The target is a YybH family protein from Alphaproteobacteria.

Target sequence: MRHGDATFNQGDAKTVASLYIDDAMLLPPTHDVIEGTAGIEQFFTGVIGSGATDHTLQPIRIVEDDDTVVAAARWTAKGKDQDGVATTFQGMATHVFEKQDDGSLKLGLHTFN

Starting antibody Fv, with heavy chain (HC) and light chain (LC) each numbered sequentially: VH: DVQLQESGPGLVKPSQSLSLTCSVTGYSITSGKFWNWIRQFPGNKLEWMGYISYEGKTLYNPSLKNRVSITRDTSKNQFFLKLNSVTAEDTARYYCTRIHRLIMYWGQGTLVTVSA VL: DIVMTQSQKFMSTSVGDRVSITCKASQNVYVFPAWYQQKPGQSPKLLIYSAIIRFTGVPDRFTGSGSGTDFTLTINNMKSEDLADYFCQQTLEAFRTFGAGTKLELK

This is the structural model for those sequences.
């Protein structure tokens, strides 16, 4: 069943954006380069507004060095195709987390297809 | 092989201060990492109390307010916990830990009982 | 604070069984839960970090899965030495938080 990003699955684009650093970059399948949390929030507002739900990630590989964590995963989400028919979307995602001065992690780069 | 060992009094009276030492061998506490105190209450609940970083910066659990302080002596490769104004609710097993990347390494823990 | 919830305090099982212990985070912690095993009188021992990575020396019958908010520790082919308390922890924030634990018992 659904495993999820509770923030995304709750439909709160502002909370999703808060998980990114201020100058983070998002590279979505639209091929737009989106920078900063305001743009990222706007992007996810659109995704949520289109009816996307049940977002899940299935981790494949995680690599850590001193300053970063890179996570590769498969993702899925439920939504509607261009004809309004319920469908499951899927793809691959890479999340690059940056370690903050206090030892916490935030997203600096997110790409998905 | 990094080792962490807690030491200090096992019995503390209410309203006094609890003081514990973590002795670290095999790695310098100034070379990196985050050096934490975590306690485990009767009933097994775990609570992160705070850390001192390799640079000497501290971060504390807000629920402990201003009762907690964490300090270090780099010449002895030790860091310390002080918890003020203790009550019986502070009875727990106290662990010192080291975080390296995503991995937390634990000492053996020392039981502290707060009782008259 | 990120609250980590283990809804089952106790689980009864038998040697040879497949056991799944769950943990739910109050907000997205991505791939940053860790799982610990604790036996009486011992400190917690790391089993799984980054949701899916087994720590060195941990038998492959222990697997972790999940991301986001819903996480599972699975023990395949349960053995008597696996009777212990199991805790999840989030490692996303410096302010570490832990589940209340799940105690694994024989039927």
């Amino acid at each position: 069943m659904r495993h999820g990003d509770a923030t995304f699955n709750q439909g709160d684009a502002k909370t999703v954006a808060s998980l990114y650093i201020d100058d983070a970059m998002l590279l979505p399948p639209t091929h737009d380069v989106i920078e900063g949390t305001a743009g990222i929030e706007q992007f996810f507002t659109g995704v949520i507004g289109s009816g996307a739900t049940d977002h899940t990630l299935q981790p494949i590989r995680i690599v850590e060095d001193d300053d970063t964590v890179v996570a590769a995963a498969r993702w899925t989400a439920k939504g509607k195709d261009q004809d309004g028919v319920a469908t499951t979307f899927q793809g691959m995602a890479t999340h690059v987390f940056e370690k903050q001065d206090d030892g916490s992690l935030k997203l600096g780069l997110h790409t998905f297809n | 092989d990094v080792q962490l060992q807690e030491s200090g009094p096992g019995l503390v009276k209410p309203s006094q201060s609890l003081s514990l030492t973590c002795s670290v061998t095999g790695y310098s506490i100034t070379s990196g990492k985050f050096w934490n105190w975590i306690r485990q209450f009767p009933g097994n609940k775990l609570e992160w109390m705070g850390y001192i970083s390799y640079e000497g910066k501290t971060l504390y659990n807000p629920s402990l307010k201003n009762r907690v302080s964490i300090t270090r002596d780099t010449s002895k490769n030790q860091f310390f916990l002080k918890l003020n104004s203790v009550t019986a609710e502070d009875t727990a097993r106290y662990y010192c830990t080291r975080i390296h990347r995503l991995i937390m390494y634990w000492g053996q823990g020392t039981l502290v009982t707060v009782s008259a | 604070d990120i609250v980590m919830t283990q809804s089952q305090k106790f689980m009864s099982t038998s040697v040879g069984d497949r056991v799944s212990i769950t943990c739910k985070a109050s907000q997205n912690v991505y791939v940053f839960p860790a799982w610990y095993q604790q036996k009486p009188g011992q400190s917690p021992k790391l089993l799984i970090y980054s949701a899916i990575i087994r720590f060195t020396g941990v038998p492959d019958r222990f697997t972790g899965s999940g991301s986001g908010t819903d996480f599972t520790l699975t023990i395949n082919n349960m053995k008597s030495e696996d009777l212990a308390d199991y805790f999840c922890q989030q490692t996303l924030e410096a302010f570490r938080t832990f589940g209340a634990g799940t105690k694994l018992e024989l039927k």

All structures and binding effects here come from computation rather than experiment.

The first mutant is LC Y30E + A51T + L92F. LC Tyr30 rests against the target's Leu19, His95, Phe97 and Leu107, LC Ala51 makes no lasting contact, and LC Leu92 holds target Leu105 through packing and a backbone hydrogen bond. By the model, this mutant is far less likely to bind, and it finds no reliable placement. A glutamate's charge probably sits badly in that largely hydrophobic patch, though the swaps cannot be separated.

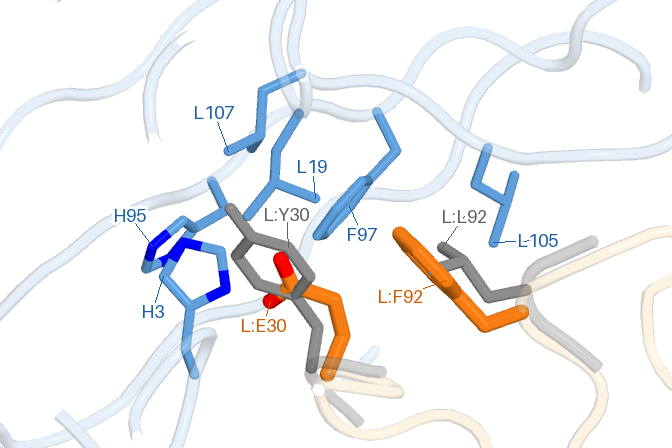
LC Y30E + L92F near target Leu19, Phe97 and Leu105, with old side chains gray, new ones orange and target residues blue. Throughout, dashed lines are the polar contacts of just the one model drawn; a bond that most other predictions lack is treated as absent in the text.

Next comes LC N28D + I53S + L92Y. LC Asn28 hydrogen-bonds to target Asp5, while LC Ile53 and Leu92 touch target Ile62 and Leu105, respectively. Predicted binding becomes much less likely, with no settled complex. The new aspartate may repel target Asp5, and the other swaps bring hydroxyls toward nonpolar surface.

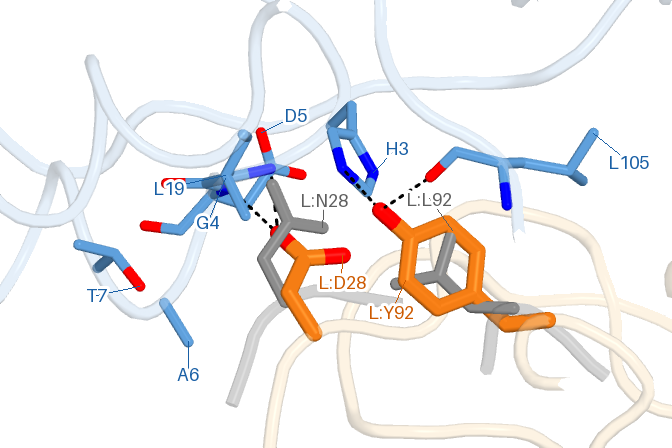
LC N28D + L92Y near target Asp5, Leu19 and Leu105.

LC Y30F + L92F changes the tyrosine on the target's Phe97 patch and the leucine on its Leu105. The model rates this pair more likely to bind, making it the current lead. LC Phe30 retains the tyrosine's contacts, while LC Phe92 keeps the backbone bond and also reaches target Leu19 and Phe97. Fuller nonpolar coverage is a plausible reason. The first mutant also carried L92F, so its setback points to Y30E or A51T.

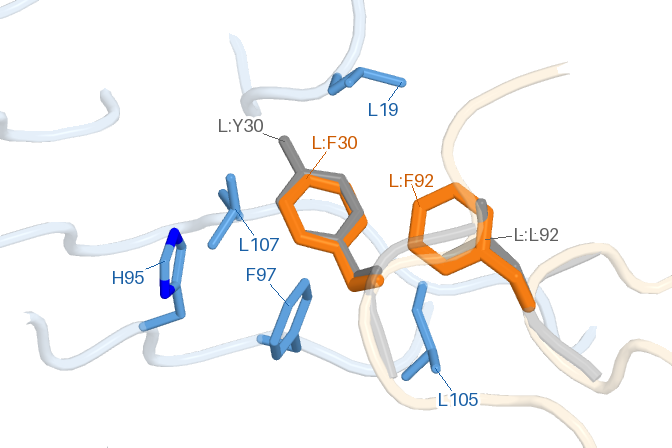
LC Y30F + L92F beside target Leu19, His95, Phe97, Leu105 and Leu107.

In HC Y51I + L102V + LC R96H, the old HC Tyr51 lies against target Asp102 and hydrogen-bonds to its backbone. HC Leu102 touches target Glu64, and LC Arg96 grazes target Gly103. The computed likelihood of binding falls sharply. HC Ile51 and Val102 only brush the target, and LC His96 has no lasting contact. HC Arg101 gains bonds to target Asp65 and Lys99, apparently too little to offset the shorter side chains.

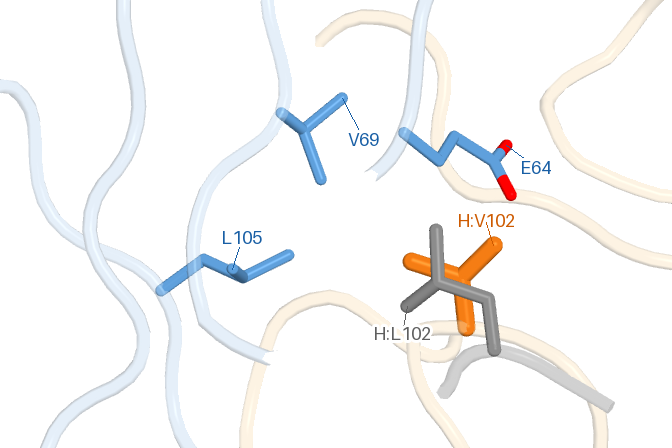
HC L102V near target Glu64, Val69 and Leu105.

HC R101Y + LC Y49T + I53T replaces an arginine that meets target Glu64 and Asp65 and forms a salt bridge with Asp66. LC Tyr49 has no steady partner, and LC Ile53 touches target Ile62. This mutant is predicted to be more likely to bind and becomes the current lead.

HC Tyr101 lies against target Lys99 and Gly103 and hydrogen-bonds to the Gln100 backbone, while HC Leu102 picks up target Val69. LC Thr49 makes no lasting contact, and LC Thr53 just skims target Ile62. The ring's fit against the loop may outweigh an exposed salt bridge, although no mutant tests that swap alone.

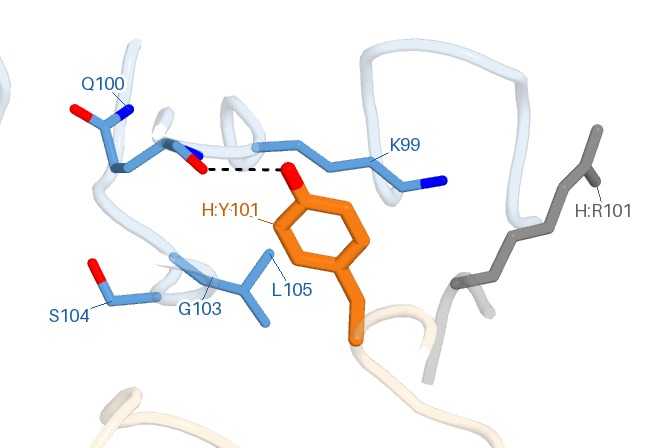
HC R101Y near target Lys99, Gln100 and Gly103, with the earlier binder superposed on the mutant's pose.

With LC F30M + P33V + R96K, the phenylalanine on the target's Phe97 patch changes, along with a proline lacking steady contacts and the arginine grazing target Gly103. Binding is again more likely by the model, and all three swaps enter the current lead.

LC Met30 touches only target His95 and Phe97, while LC Val33 and Lys96 engage no more than their predecessors. Elsewhere, HC Tyr101 gains target Leu105 and LC Ile52 gains target Ile60, but LC Phe92 loses target Phe97 and LC Ala94 loses target Gly103. These mixed changes do not clearly explain the improvement.

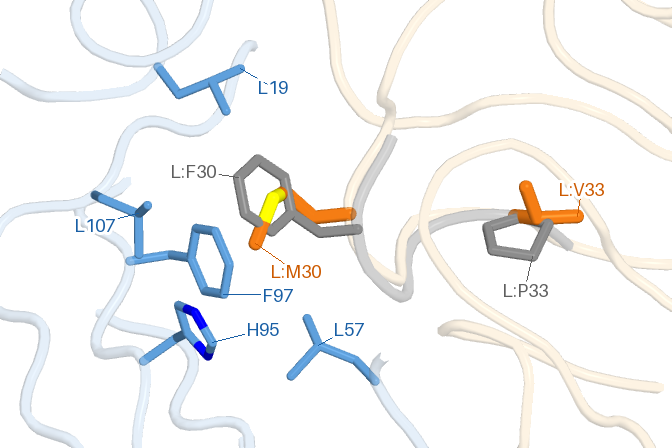
LC F30M + P33V near target Leu19, His95, Phe97 and Leu107.

LC M30I + F92L alters the methionine on target His95 and Phe97 and the ring on target Leu19 and Leu105. The mutant is predicted to be about as likely to bind, so the current lead stays. LC Ile30 touches target Leu19 and Phe97, and LC Leu92 keeps its packing and backbone bond with target Leu105. Coverage of target Leu19 passes between the two positions, suggesting that several hydrophobic pairings can serve.

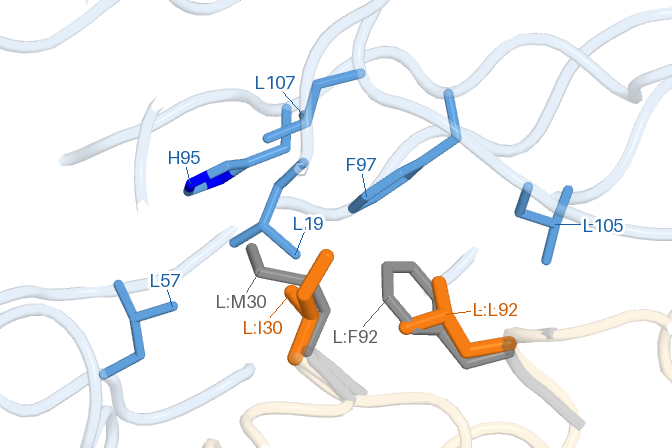
LC M30I + F92L beside target Leu19, His95, Phe97 and Leu105.

LC V31P + I52F involves two residues resting on target Pro59 and Ile62, with LC Ile52 also touching target Ile60. The model finds it less likely to bind. LC Phe52 adds target Arg61 and LC Phe92 regains target Phe97, but LC Pro31 barely reaches the strand, and LC Ser67 loses its hydrogen bond to the target's Leu57 backbone. Proline's rigidity or the ring's bulk may unsettle the fit.

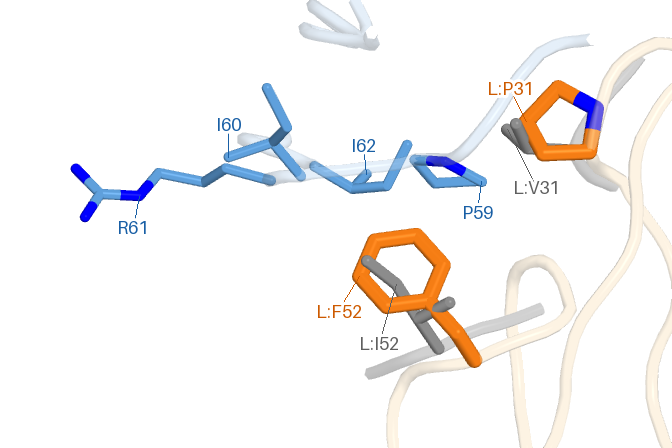
LC V31P + I52F along target Pro59, Ile60, Arg61 and Ile62.

HC Y51D + Y101L replaces the tyrosines that hydrogen-bond to the target backbone at Asp102 and Gln100. Modelled binding is far less likely. The antibody shifts: HC Asp51 loses touch, HC Leu101 lies against target Glu64, Asp66, Val69 and Lys99, and LC Ser50 bonds to target Glu64. Losing both hydroxyls and bringing an acid toward an acidic loop probably loosens the grip.

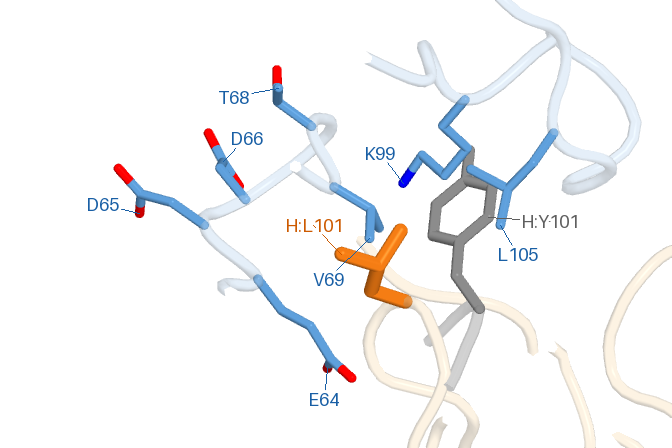
HC Y101L near target Glu64, Asp66, Val69 and Lys99.

The next mutant is HC L102F + LC F32R + I52Y. HC Leu102 touches target Glu64 and Val69, LC Phe32 covers target Val69, Phe97 and Leu105, and LC Ile52 lies on the Pro59 strand. It is much less likely to bind in the model, which cannot place it with confidence. Arginine would bury a charge among hydrophobic residues, and the new rings may crowd their sites.

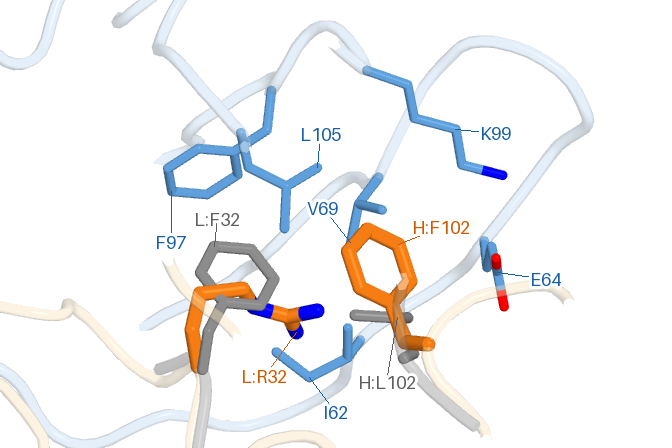
HC L102F + LC F32R near target Val69, Phe97 and Leu105, superposed on the lead's pose.

HC Y51N + LC F92G changes the rings on target Asp102 and on target Leu19 and Leu105. The predicted chance of binding drops steeply, and no dependable pose emerges. Asparagine probably lacks tyrosine's reach, while glycine offers no side chain for packing and may loosen the backbone that pairs with target Leu105.

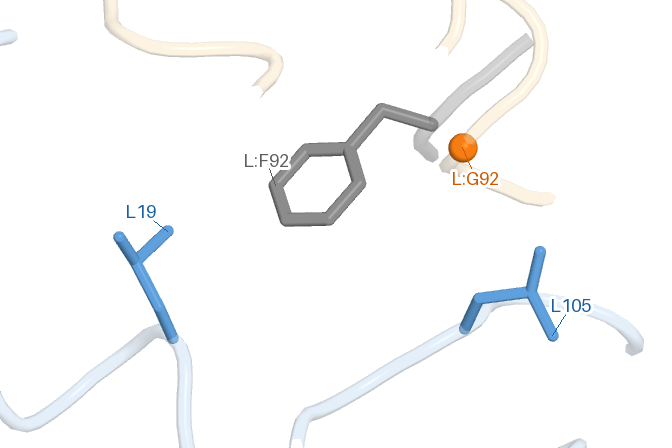
LC F92G beside target Leu19 and Leu105.

In HC L102Y + LC A94R, the outgoing leucine touches target Glu64 and Val69, and the alanine sits against target Asp102. The model judges binding far less likely and leaves the complex uncertain. Arginine might seem to suit an aspartate, but either enlarged side chain could lack room.

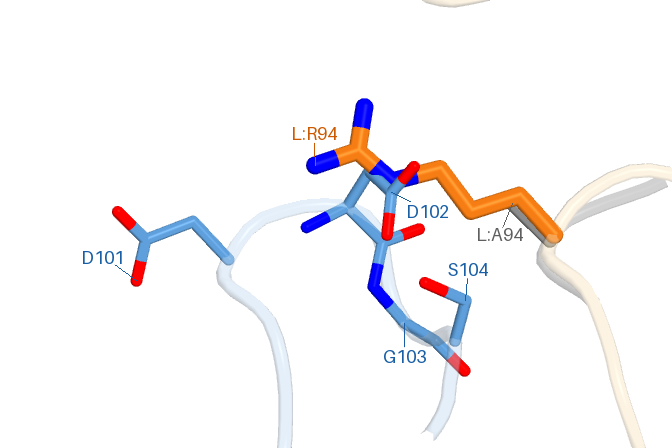
LC A94R near target Asp101, Asp102 and Gly103, superposed on the lead's pose.

HC F34N + Y101T + LC I52F follows. HC Phe34 lies across target Asp101, Asp102 and Gly103, HC Tyr101 meets the same loop, and LC Ile52 rests on the Pro59 strand. This combination is much less likely to bind by the model, with no convincing arrangement. Small polar residues probably cannot replace the broad surfaces of the two rings.

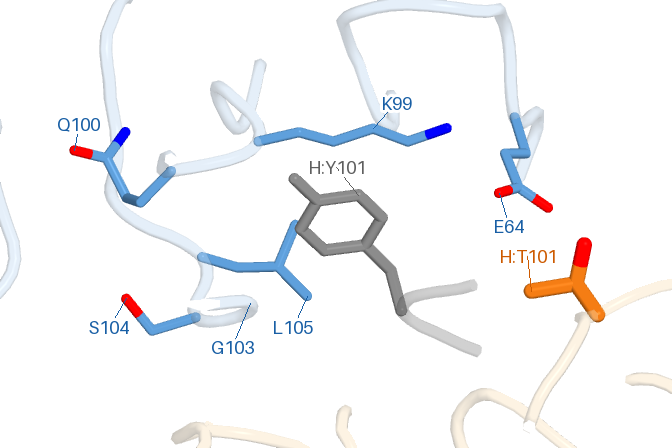
HC Y101T near target Lys99, Gln100 and Gly103, superposed on the lead's pose.

HC F34M + Y51L + Y101F swaps all three HC aromatics around the target's Gln100 to Gly103 loop. Binding is predicted to be far less likely, and the placement is unreliable. The replacements are hydrophobic but lack hydroxyls, suggesting that this loop needs ring shape or hydrogen bonds as well as nonpolar bulk.

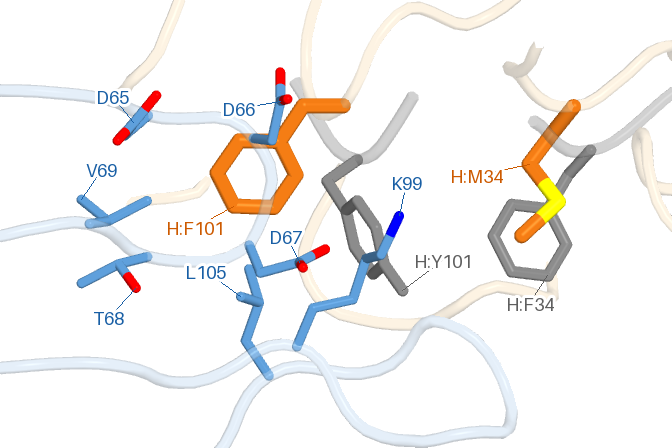
HC F34M + Y101F with target Asp65, Asp66, Val69 and Lys99.

HC L102Y + LC F92W + A94R changes residues touching target Val69, Leu105 and Asp102, respectively. The model makes it much less likely to bind and gives no trustworthy pose. L102Y and A94R already fared badly together, so this says little about tryptophan itself.

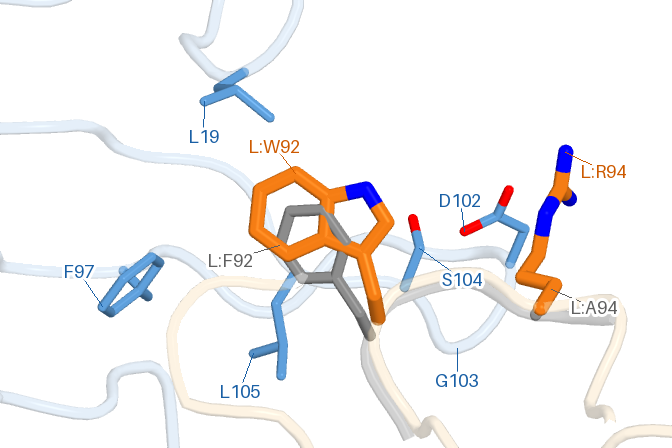
LC F92W + A94R near target Leu19, Asp102 and Leu105, superposed on the lead's pose.

In HC F34K + LC M30Q + T91L, the old phenylalanine covers the target's Asp102 loop, the methionine touches target His95 and Phe97, and the threonine grazes target Leu105. Computed binding is far less likely, without a well-defined complex. Lysine gives up the flat ring, and glutamine, like glutamate earlier, may be too polar for LC position 30.

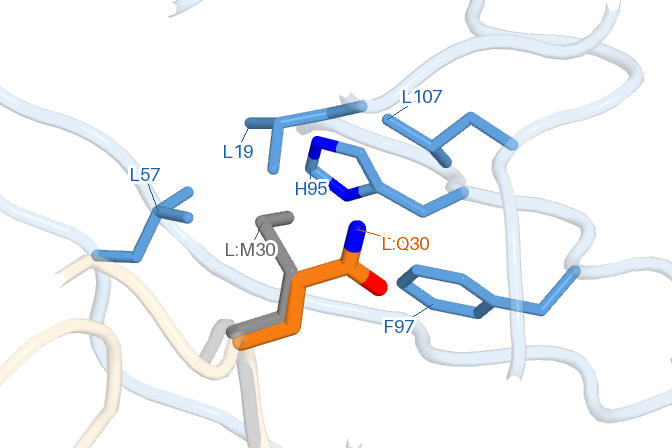
LC M30Q near target Leu19, His95 and Phe97, superposed on the lead's pose.

HC F34L + Y51W + L102R replaces two rings on the target's Asp102 loop and the leucine on its Glu64 and Val69. By the model, it is far less likely to bind. The antibody shifts, with HC Arg102 forming a salt bridge to target Glu64. HC Leu34 loses contact, and HC Trp51 touches target Asp102 without the hydrogen bond. HC Tyr101 leaves target Gln100, Gly103 and Leu105 for Asp65 and Asp66. The salt bridge apparently cannot repay the lost hold on the loop.

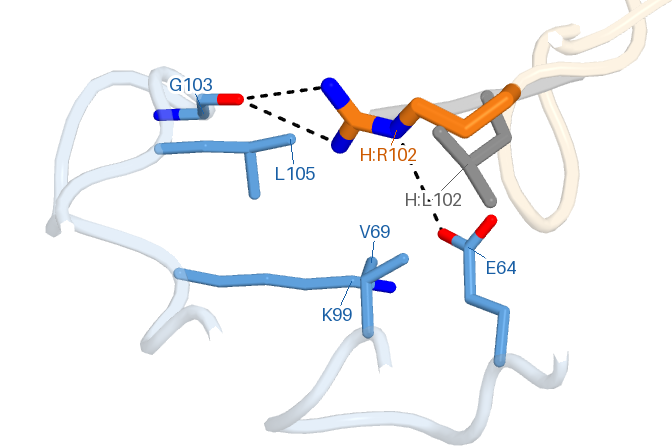
HC L102R near target Glu64, Val69 and Lys99.

The best design overall is the current lead, carrying HC R101Y + LC Y30M + P33V + Y49T + I53T + L92F + R96K. It has a confidently modelled interface and is predicted to be far more likely to bind than the starting antibody.

Final sequence: VH: DVQLQESGPGLVKPSQSLSLTCSVTGYSITSGKFWNWIRQFPGNKLEWMGYISYEGKTLYNPSLKNRVSITRDTSKNQFFLKLNSVTAEDTARYYCTRIHYLIMYWGQGTLVTVSA VL: DIVMTQSQKFMSTSVGDRVSITCKASQNVMVFVAWYQQKPGQSPKLLITSAITRFTGVPDRFTGSGSGTDFTLTINNMKSEDLADYFCQQTFEAFKTFGAGTKLELK

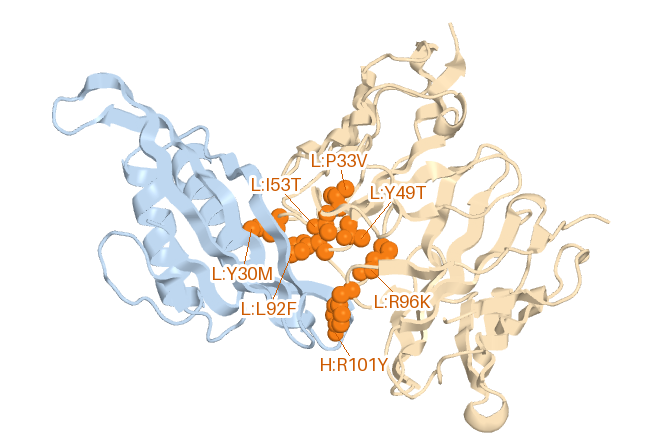
The final complex, with the target pale blue, the binder pale orange and side chains that differ from the start as orange spheres.

For this target, the predictions favor aromatic rings around the Lys99 to Gly103 stretch: phenylalanine at HC 34 and tyrosines at HC 51 and 101, both hydrogen-bonded to the target backbone. The hydrophobic surface of target Leu19, Val69, Phe97 and Leu105 suits nonpolar partners, namely methionine or isoleucine at LC 30, phenylalanine at LC 32, leucine at HC 102, and phenylalanine or leucine at LC 92 with its backbone bond intact. Along the target's Leu57 to Ile62 strand, they favor keeping LC Val31, Ile52 and the hydrogen bond from LC Ser67.

The predictions disfavor charged or polar groups on the hydrophobic surface, extra bulk at HC 102 or LC 94, and trading the hold on the loop for salt bridges. Because every mutant combines swaps, these preferences remain inferences at any single position.